# Redesigning an antibody Fv against ZapA

The target is cell division protein ZapA from Rhodomicrobium.

Target sequence: MAQVSVVVNGRSFRLACRDGEEPRVQELAGEIDSLISKLKGNAKATQDDRLFLMAALVLADQLSDAQAELQRARQLVDGRAYHVIEGGAQAMQRDLSRALEAAAARVEPLPRISNGS

Starting Fv, numbered sequentially along each chain: VH: DVQLQESGPSLVKPSQTLSLTCSVTGDTSKLNFWSWIRKFPGNRLEYMGYVFAKVIKEYNPSLKSRISITRDTSKNQYYLDLNSVTTEDTATYYCANSPLKYWGQGTLVTVSA VL: DIVLTQSPATLSVTPGNSVSLSCRASQSIDNYLHWYQQKSHESPRLLIKYASTRESGIPSRFSGSGSGTDFTLSINSVETEDFGMYFCQQSYDDLATFGGGTKLEIK

Computed backbone of the complex, before any changes:
Amino acid sequence: MAQVSVVVNGRSFRLACRDGEEPRVQELAGEIDSLISKLKGNAKATQDDRLFLMAALVLADQLSDAQAELQRARQLVDGRAYHVIEGGAQAMQRDLSRALEAAAARVEPLPRISNGS
Amino acid sequence: DVQLQESGPSLVKPSQTLSLTCSVTGDTSKLNFWSWIRKFPGNRLEYMGYVFAKVIKEYNPSLKSRISITRDTSKNQYYLDLNSVTTEDTATYYCANSPLKYWGQGTLVTVSA
Amino acid sequence: DIVLTQSPATLSVTPGNSVSLSCRASQSIDNYLHWYQQKSHESPRLLIKYASTRESGIPSRFSGSGSGTDFTLSINSVETEDFGMYFCQQSYDDLATFGGGTKLEIK
Repeated sequence: MAQVSVVVNGRSFRLACRDGEEPRVQELAGEIDSLISKLKGNAKATQDDRLFLMAALVLADQLSDAQAELQRARQLVDGRAYHVIEGGAQAMQRDLSRALEAAAARVEPLPRISNGS
Repeated sequence: DVQLQESGPSLVKPSQTLSLTCSVTGDTSKLNFWSWIRKFPGNRLEYMGYVFAKVIKEYNPSLKSRISITRDTSKNQYYLDLNSVTTEDTATYYCANSPLKYWGQGTLVTVSA
Repeated sequence: DIVLTQSPATLSVTPGNSVSLSCRASQSIDNYLHWYQQKSHESPRLLIKYASTRESGIPSRFSGSGSGTDFTLSINSVETEDFGMYFCQQSYDDLATFGGGTKLEIK
């Protein structure tokens, strides 16, 4: 079991993680920190707790959108199973590949929530 | 490289809803502050509110929940709805982003019977 | 609400002379004060951000100073293209407010 230190919104947090997972945790924390930096670009007075909540809401909304896109891609696959068309087999395979790749690229795990209080 | 343009009616009757569209070109970022501002006769500017990433919104309390700002990411458009307008809502309306770096040309909206 | 008070309301100047425009905040806003120019029939144009940082492409004759509650926009050697309205804006609060503006006009 390892520990990694991350900096988000100018604050240091120490997190437990599996050995070898330190770079992944750093990467995810860096993405959250980047989002918070953009949120802070609007105004000085936003409280830290509010910034983390706003960042979480944005990420949750993005996850919801990606899950909806994935569901549409799965329904497209199911619909194509009912409509077997010999002349369209290659086009269908390309459409399926593009849809699944797009949906997979949009699905990201939510950041690990830390309680650094 | 970012261009904003307001569109919508130039004349609205009292008690109706004023609906404006901001169309954006050259901007590919979904993580931006999208604002509406208006300028009254006499050159007074009023910040109306913003939306960030479609779910984060803040509105000027002076607009008393008459205002709604929304985003359609599929069309790269942002909307202002201001309901129950009066002649005091006559102004030039601007959309802006980043958050107040890039501005549209402005559209004059007159509220008159 | 953070109130921004600009003075004077109108400033008449002969081209080539220098001027200073004042903006006073009703509470300390650190350096979260920005300056805009708006000419007739144009949109506002950001000149100075964070009290003293000139936006890219803005002529060096424009400069900003101040912090806390008292802020100044200076225009060294005013040119004919500089006439118009000038507004200050605060970004200390989540919702921006603007000053009432200063009209810079030819004397």

All structures and effects on binding here come from computation, not experiment.

## Round 1

Predicted binding deteriorates sharply after H:Y50R/H:E58P/L:Y92M (H: and L: mark the binder's heavy and light chains; unprefixed residues are the target's). No reliable pose emerges. The changes remove H:E58's salt bridge to R50, put a positive charge near that arginine, and take away the L:Y92 ring lying against K44. Any of these could be responsible.

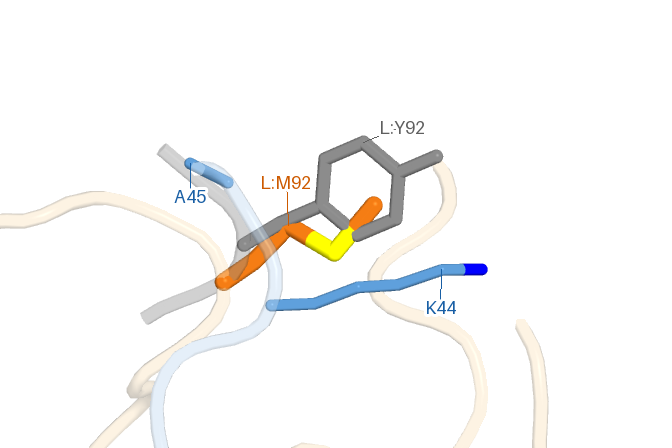
L:Y92M beside K44 and A45, with the old side chain gray, the new one orange and target residues blue. The close-ups each come from a single predicted structure, whose polar contacts are dashed; some don't hold up in repeat predictions, and the text doesn't count them.

## Round 2

Relative to the parent sequence, still the starting design, H:F33S/H:F52M/H:E58D makes the modelled interaction much weaker. In the parent, H:F33 rests on L39 and N42, while H:F52 covers L35, L39 and V58. Losing both rings probably strips this largely hydrophobic patch of its cover, although the variant cannot be placed with confidence.

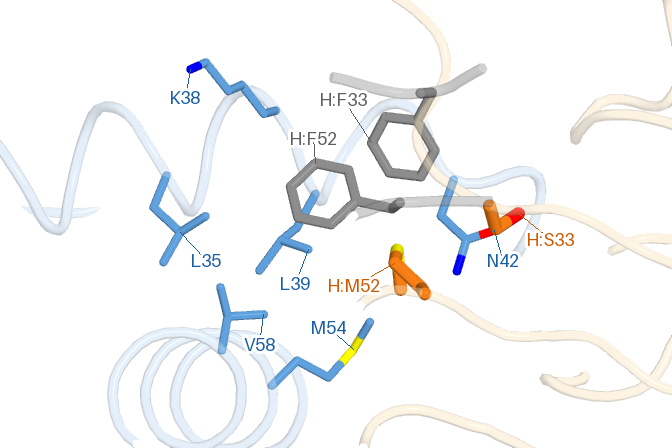
H:F52M and H:F33S near L35, L39, N42 and V58.

## Round 3

In silico, H:L31F/H:A53I/H:I56N should lower affinity substantially, and the binding geometry becomes uncertain. Larger side chains may crowd L35 and K38 at H:31 and V58 at H:53. Meanwhile, polar asparagine seems a poor substitute for an isoleucine nestled against M54, L57 and V58.

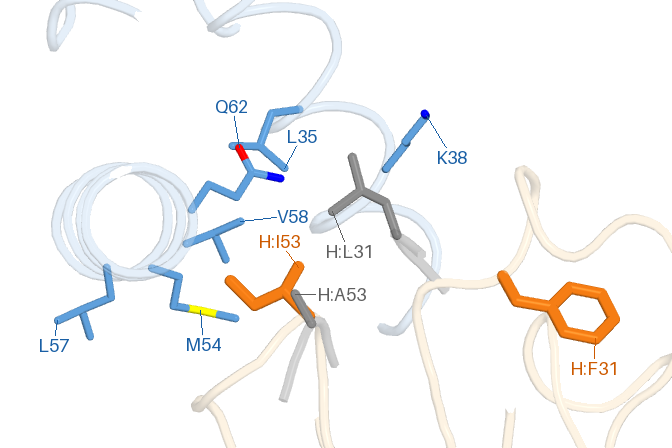
H:A53I and H:L31F overlaid on the parent's pose, near L35, K38 and V58.

## Round 4

The H:V55I/L:Y32W/L:D94E mutant shows enhanced predicted binding and becomes the parent sequence. In CDR-L3, the longer glutamate trades hydrogen bonds with N42 for a salt bridge to R50, a hydrogen bond to T46 and contact with A43. The broader L:W32 ring keeps K44 and adds G41 and A43. H:I55 retains V58 and D61 but loses L57. The extra light-chain reach plausibly explains the gain, though no single change can be credited.

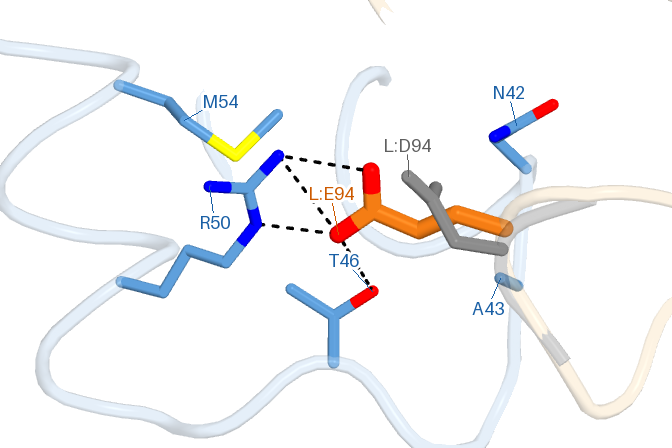
L:D94E among N42, A43, T46 and R50.

## Round 5

In the H:F33M/H:Y50V/L:S91G variant, the computed hold on the target is far weaker, with no dependable pose. The ring over L39 is gone, as is H:Y50, which only grazes N42, R50 and M54. Glycine could still form L:S91's backbone hydrogen bond to K44, but may make the loop too flexible.

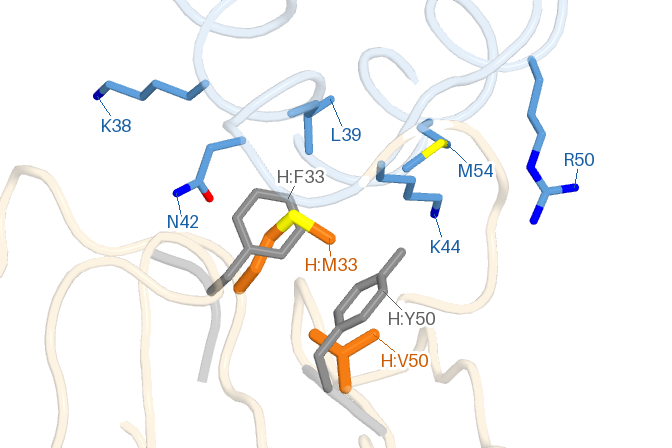
H:F33M and H:Y50V near L39, N42, R50 and M54.

## Round 6

H:L31N/H:I56V/L:E55L is predicted to bind more tightly than the parent and replaces it. In CDR-H1, H:N31 leaves K38, settles against L35 and hydrogen-bonds to Q62, suggesting that a small amide suits this edge of the hydrophobic patch. The gain comes despite H:V56 keeping only M54 and L:E94 losing its bond to T46. L:55 has no persistent target contact before or after.

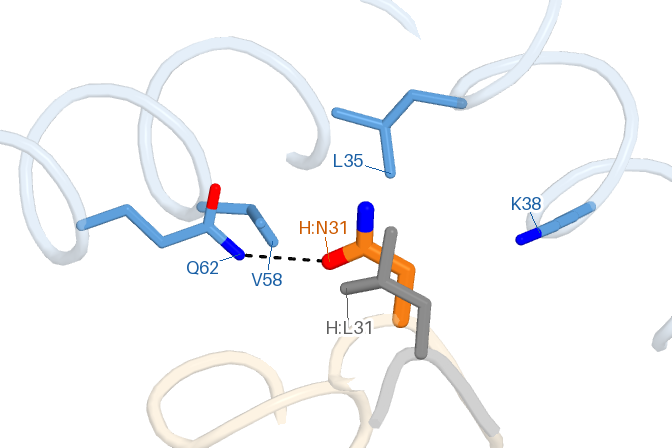
H:L31N beside L35, K38 and Q62.

## Round 7

Modelled binding deteriorates severely after H:Y50E/H:F52D/L:E94T, leaving no trustworthy pose. Aspartate at H:52 would bring a charge to L35, L39 and V58, where shedding its water is likely costly. Threonine at L:94 also cannot keep the salt bridge to R50.

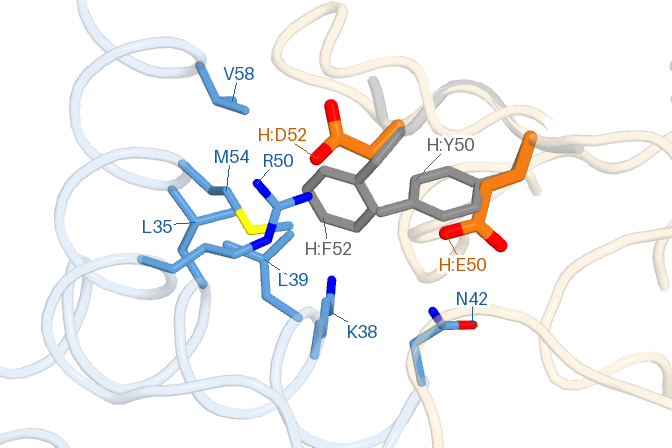
H:F52D and H:Y50E overlaid on the parent's pose, near L35, L39, R50 and V58.

## Round 8

Compared with the parent, H:V56I/L:W32Y/L:E94D, which restores the starting residue at each position, weakens the predicted interaction. H:I56 regains V58, and L:Y32 touches N42 in place of G41. The shorter L:D94, however, loses R50 and merely brushes A43, while L:S91's backbone bond to K44 disappears. This supports the idea that glutamate's length matters.

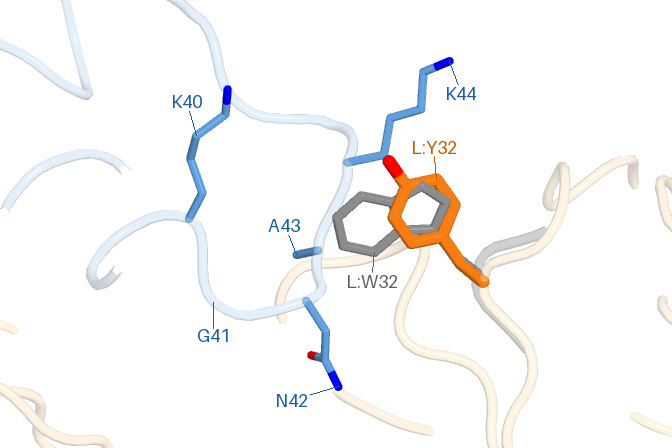
L:W32Y beside G41, N42, A43 and K44.

## Round 9

By calculation, H:N31S/H:K54R/H:I55K should cut affinity steeply. The new contacts cannot be read reliably. Arginine could in principle keep H:K54's salt bridges to D61 and D65, but serine may be too short for Q62, and lysine puts a charge where H:I55 meets L57 and V58 as well as D61.

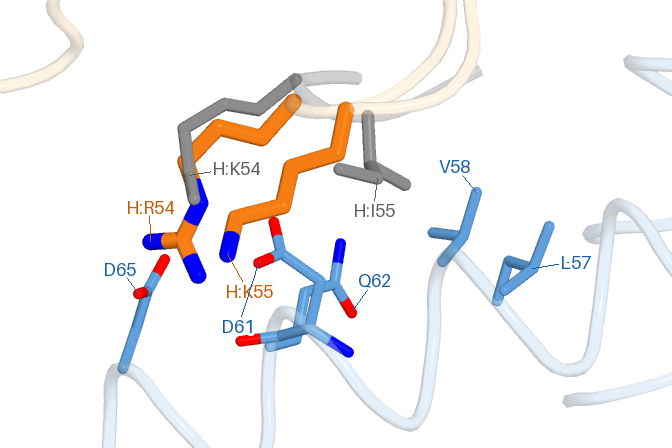
H:K54R and H:I55K overlaid on the parent's pose, near L57, V58, D61 and D65.

## Round 10

For the H:V56T/L:Y50N/L:Y92R mutant, predicted binding is greatly diminished and the pose unresolved. Arginine at L:92 may be repelled by K44, on which the tyrosine rests. Threonine also adds a hydroxyl next to hydrophobic M54, while L:Y50 had only a glancing contact with G41 to lose.

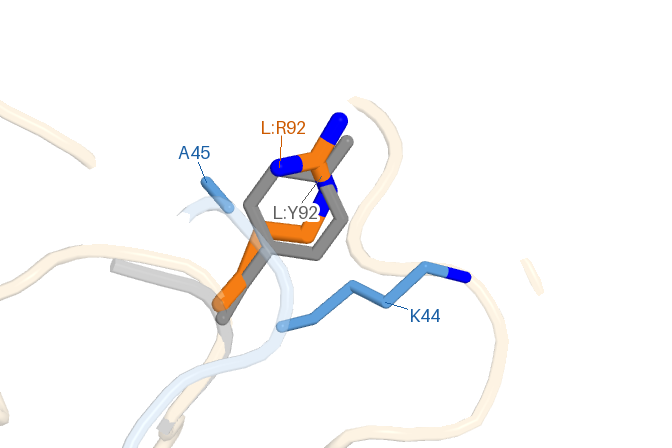
L:Y92R overlaid on the parent's pose, beside K44 and A45.

## Round 11

With H:F52V/H:K54R/L:W32Y, the binder's modelled grip is much weaker, and no convincing complex forms. Valine is hydrophobic but probably too small to span L35, K38, L39 and V58 as H:F52 does. The other changes look conservative, though each has already appeared in an unfavorable combination.

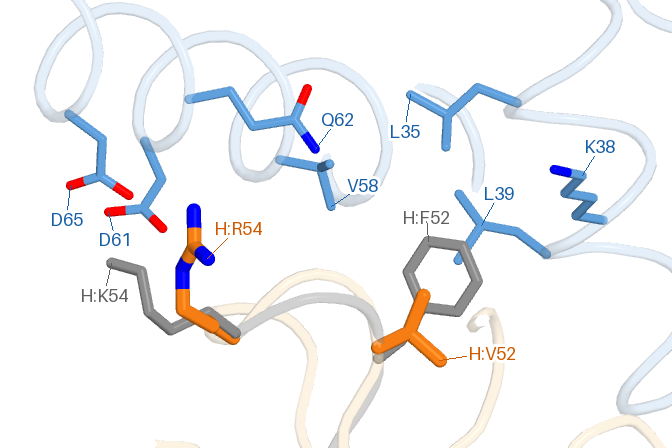
H:F52V and H:K54R overlaid on the parent's pose, near L35, L39, V58, D61 and D65.

## Round 12

H:F33S/L:D30Y/L:Y92L is expected to bind far more loosely than the parent. H:S33 hydrogen-bonds to N42 but leaves L39, L:Y30 forfeits the salt bridge to K44, and L:W32 slips off G41 and A43. L:L92 preserves both the packing and the backbone bonds with K44 and A45, so the damage more likely comes from the other changes.

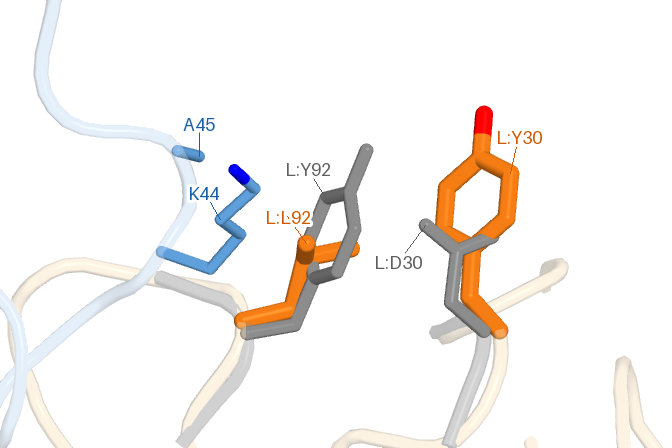
L:Y92L and L:D30Y beside K44 and A45, with the parent overlaid on the new pose.

## Round 13

Computed binding falls heavily after H:F33L/H:Y50N/H:V56F, and the model finds no clear docking position. Leucine keeps H:33 hydrophobic but lacks the flat face that covers L39 and N42. Phenylalanine may also be too bulky for valine's spot against M54.

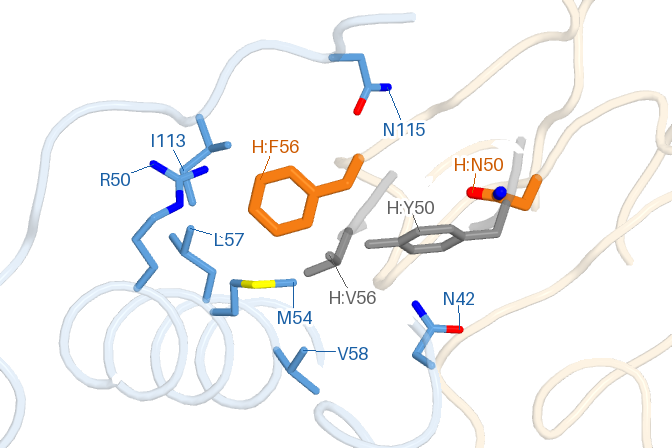
H:V56F and H:Y50N near N42, R50, M54 and V58.

## Round 14

Against the parent, H:N31Y/H:F33T/H:A53P makes the predicted interaction far weaker. Without a credible pose, the reasons are tentative: the amide that bonds to Q62 and the ring over L39 are both removed, and proline may distort CDR-H2 beside V58.

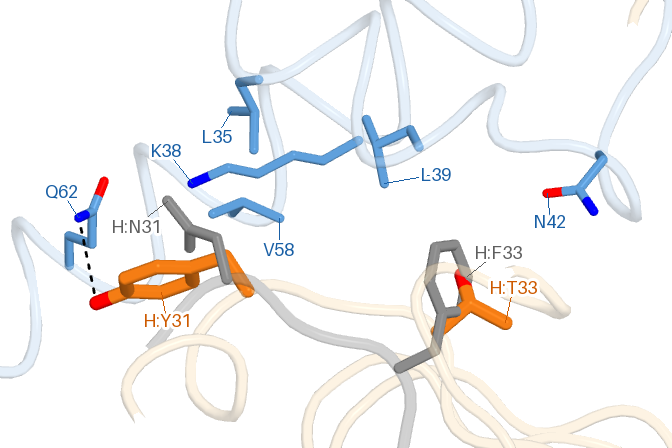
H:N31Y and H:F33T near L35, L39, N42 and Q62.

## Round 15

In silico, H:W34R/H:P99Q/L:D93E should raise affinity, and it becomes the parent sequence. In CDR-H3, proline only skims N42, whereas glutamine can donate a hydrogen bond and reaches the backbone of G41. L:E94 regains its bond to T46 and lies against R50, although L:W32 loses G41. H:34 makes no lasting target contact in either form and L:93 stays peripheral, so the contacts do not reveal their contributions.

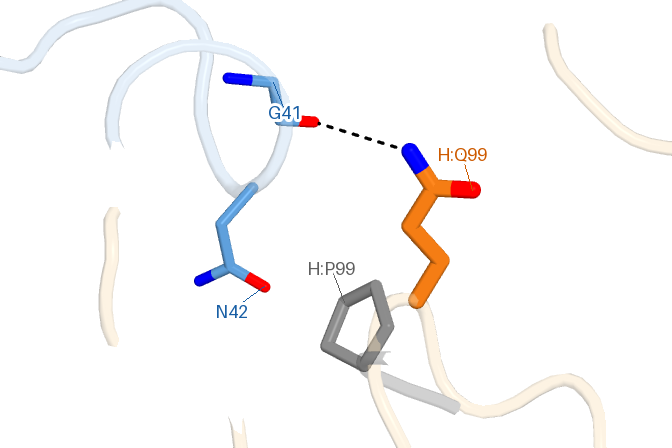
H:P99Q beside G41 and N42.

## Round 16

The H:N31T/H:Y50D/L:Y50F mutant has strongly diminished predicted binding. H:T31 stays on L35 but hydrogen-bonds to K38 instead of Q62. Both replaced tyrosines had only faint contacts, yet the binder shifts, and L:S91 and L:Y92 lose their backbone bonds to K44 and A45. One or both tyrosines may help support the binding loops.

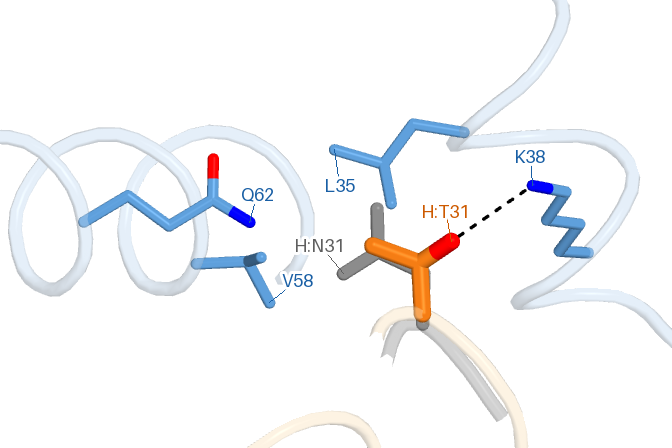
H:N31T beside L35, K38 and Q62.

## Round 17

In the H:S29D/H:I55V/H:S98D variant, the modelled hold on the target is about unchanged, and the parent stays. H:D29 gains a salt bridge to K38, perhaps offset by H:V55 losing V58 and L:E94 losing its bond to T46. H:98 remains without a stable target contact.

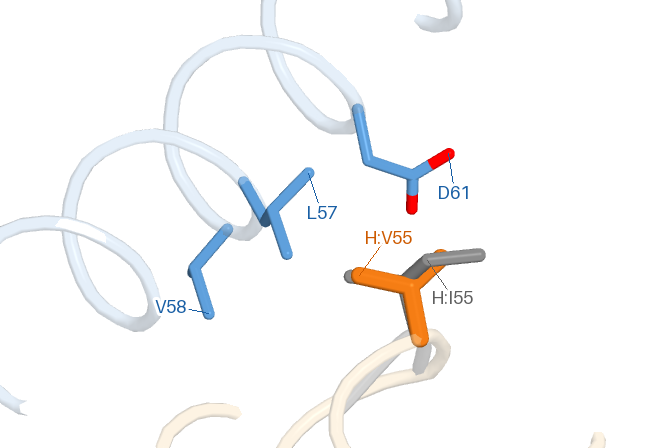
H:I55V beside L57, V58 and D61.

## Round 18

H:A53G/H:I55V/H:E58F is predicted to be on par with the parent, which is kept. H:53 and H:55 both lose V58, H:58 gives up its salt bridge to R50, and L:E94 loses its bond to T46 and some packing. The contacts do not explain this tolerance, though L:E94 still pairs with R50 and may make a second acid dispensable.

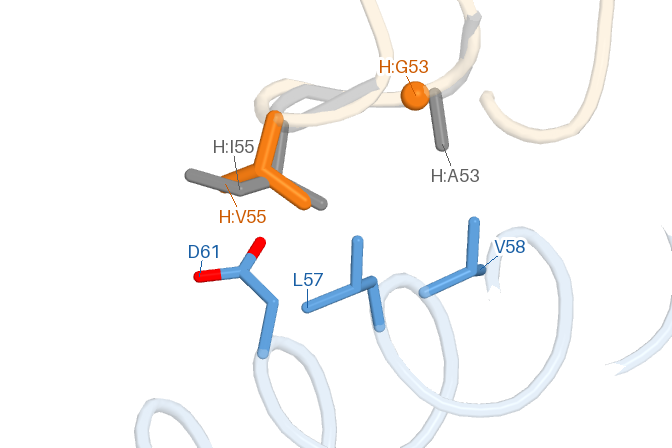
H:I55V and H:A53G near L57, V58 and D61.

## What ZapA wants from a binder

The best design comes from round 15 and combines the changes of rounds 4, 6 and 15. It has a confidently modelled interface and is predicted to bind far better than the start.

Final sequence: VH: DVQLQESGPSLVKPSQTLSLTCSVTGDTSKNNFRSWIRKFPGNRLEYMGYVFAKIVKEYNPSLKSRISITRDTSKNQYYLDLNSVTTEDTATYYCANSQLKYWGQGTLVTVSA VL: DIVLTQSPATLSVTPGNSVSLSCRASQSIDNWLHWYQQKSHESPRLLIKYASTRLSGIPSRFSGSGSGTDFTLSINSVETEDFGMYFCQQSYEELATFGGGTKLEIK

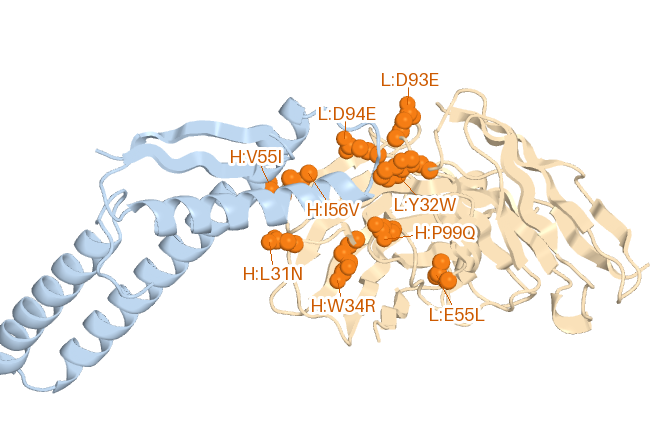
The final complex, with the target pale blue, the binder pale orange and side chains that differ from the start as orange spheres.

Since changes always came in groups, preferences at single positions are inferences. On the heavy chain, the predictions favor phenylalanines at H:33 and H:52 over the L35/L39/V58 patch, and modest aliphatic side chains at H:55 and H:56 against M54, L57 and V58. Around that core, they favor lysine at H:54 for D61 and D65, asparagine at H:31 for Q62, and glutamine at H:99 for the G41 backbone.

On the light chain, they favor gripping the target's loop: backbone bonds from L:S91 and L:Y92 to K44 and A45, tryptophan at L:32 over A43 and K44, aspartate at L:30 for K44, and a glutamate at L:94 long enough to reach R50.

Avoid replacing H:F33, H:F52 or the lightly contacting H:Y50, since every variant that did so is predicted to bind far worse. Charges on the hydrophobic patch, a positive side chain beside K44 and a shorter acid at L:94 also look unfavorable.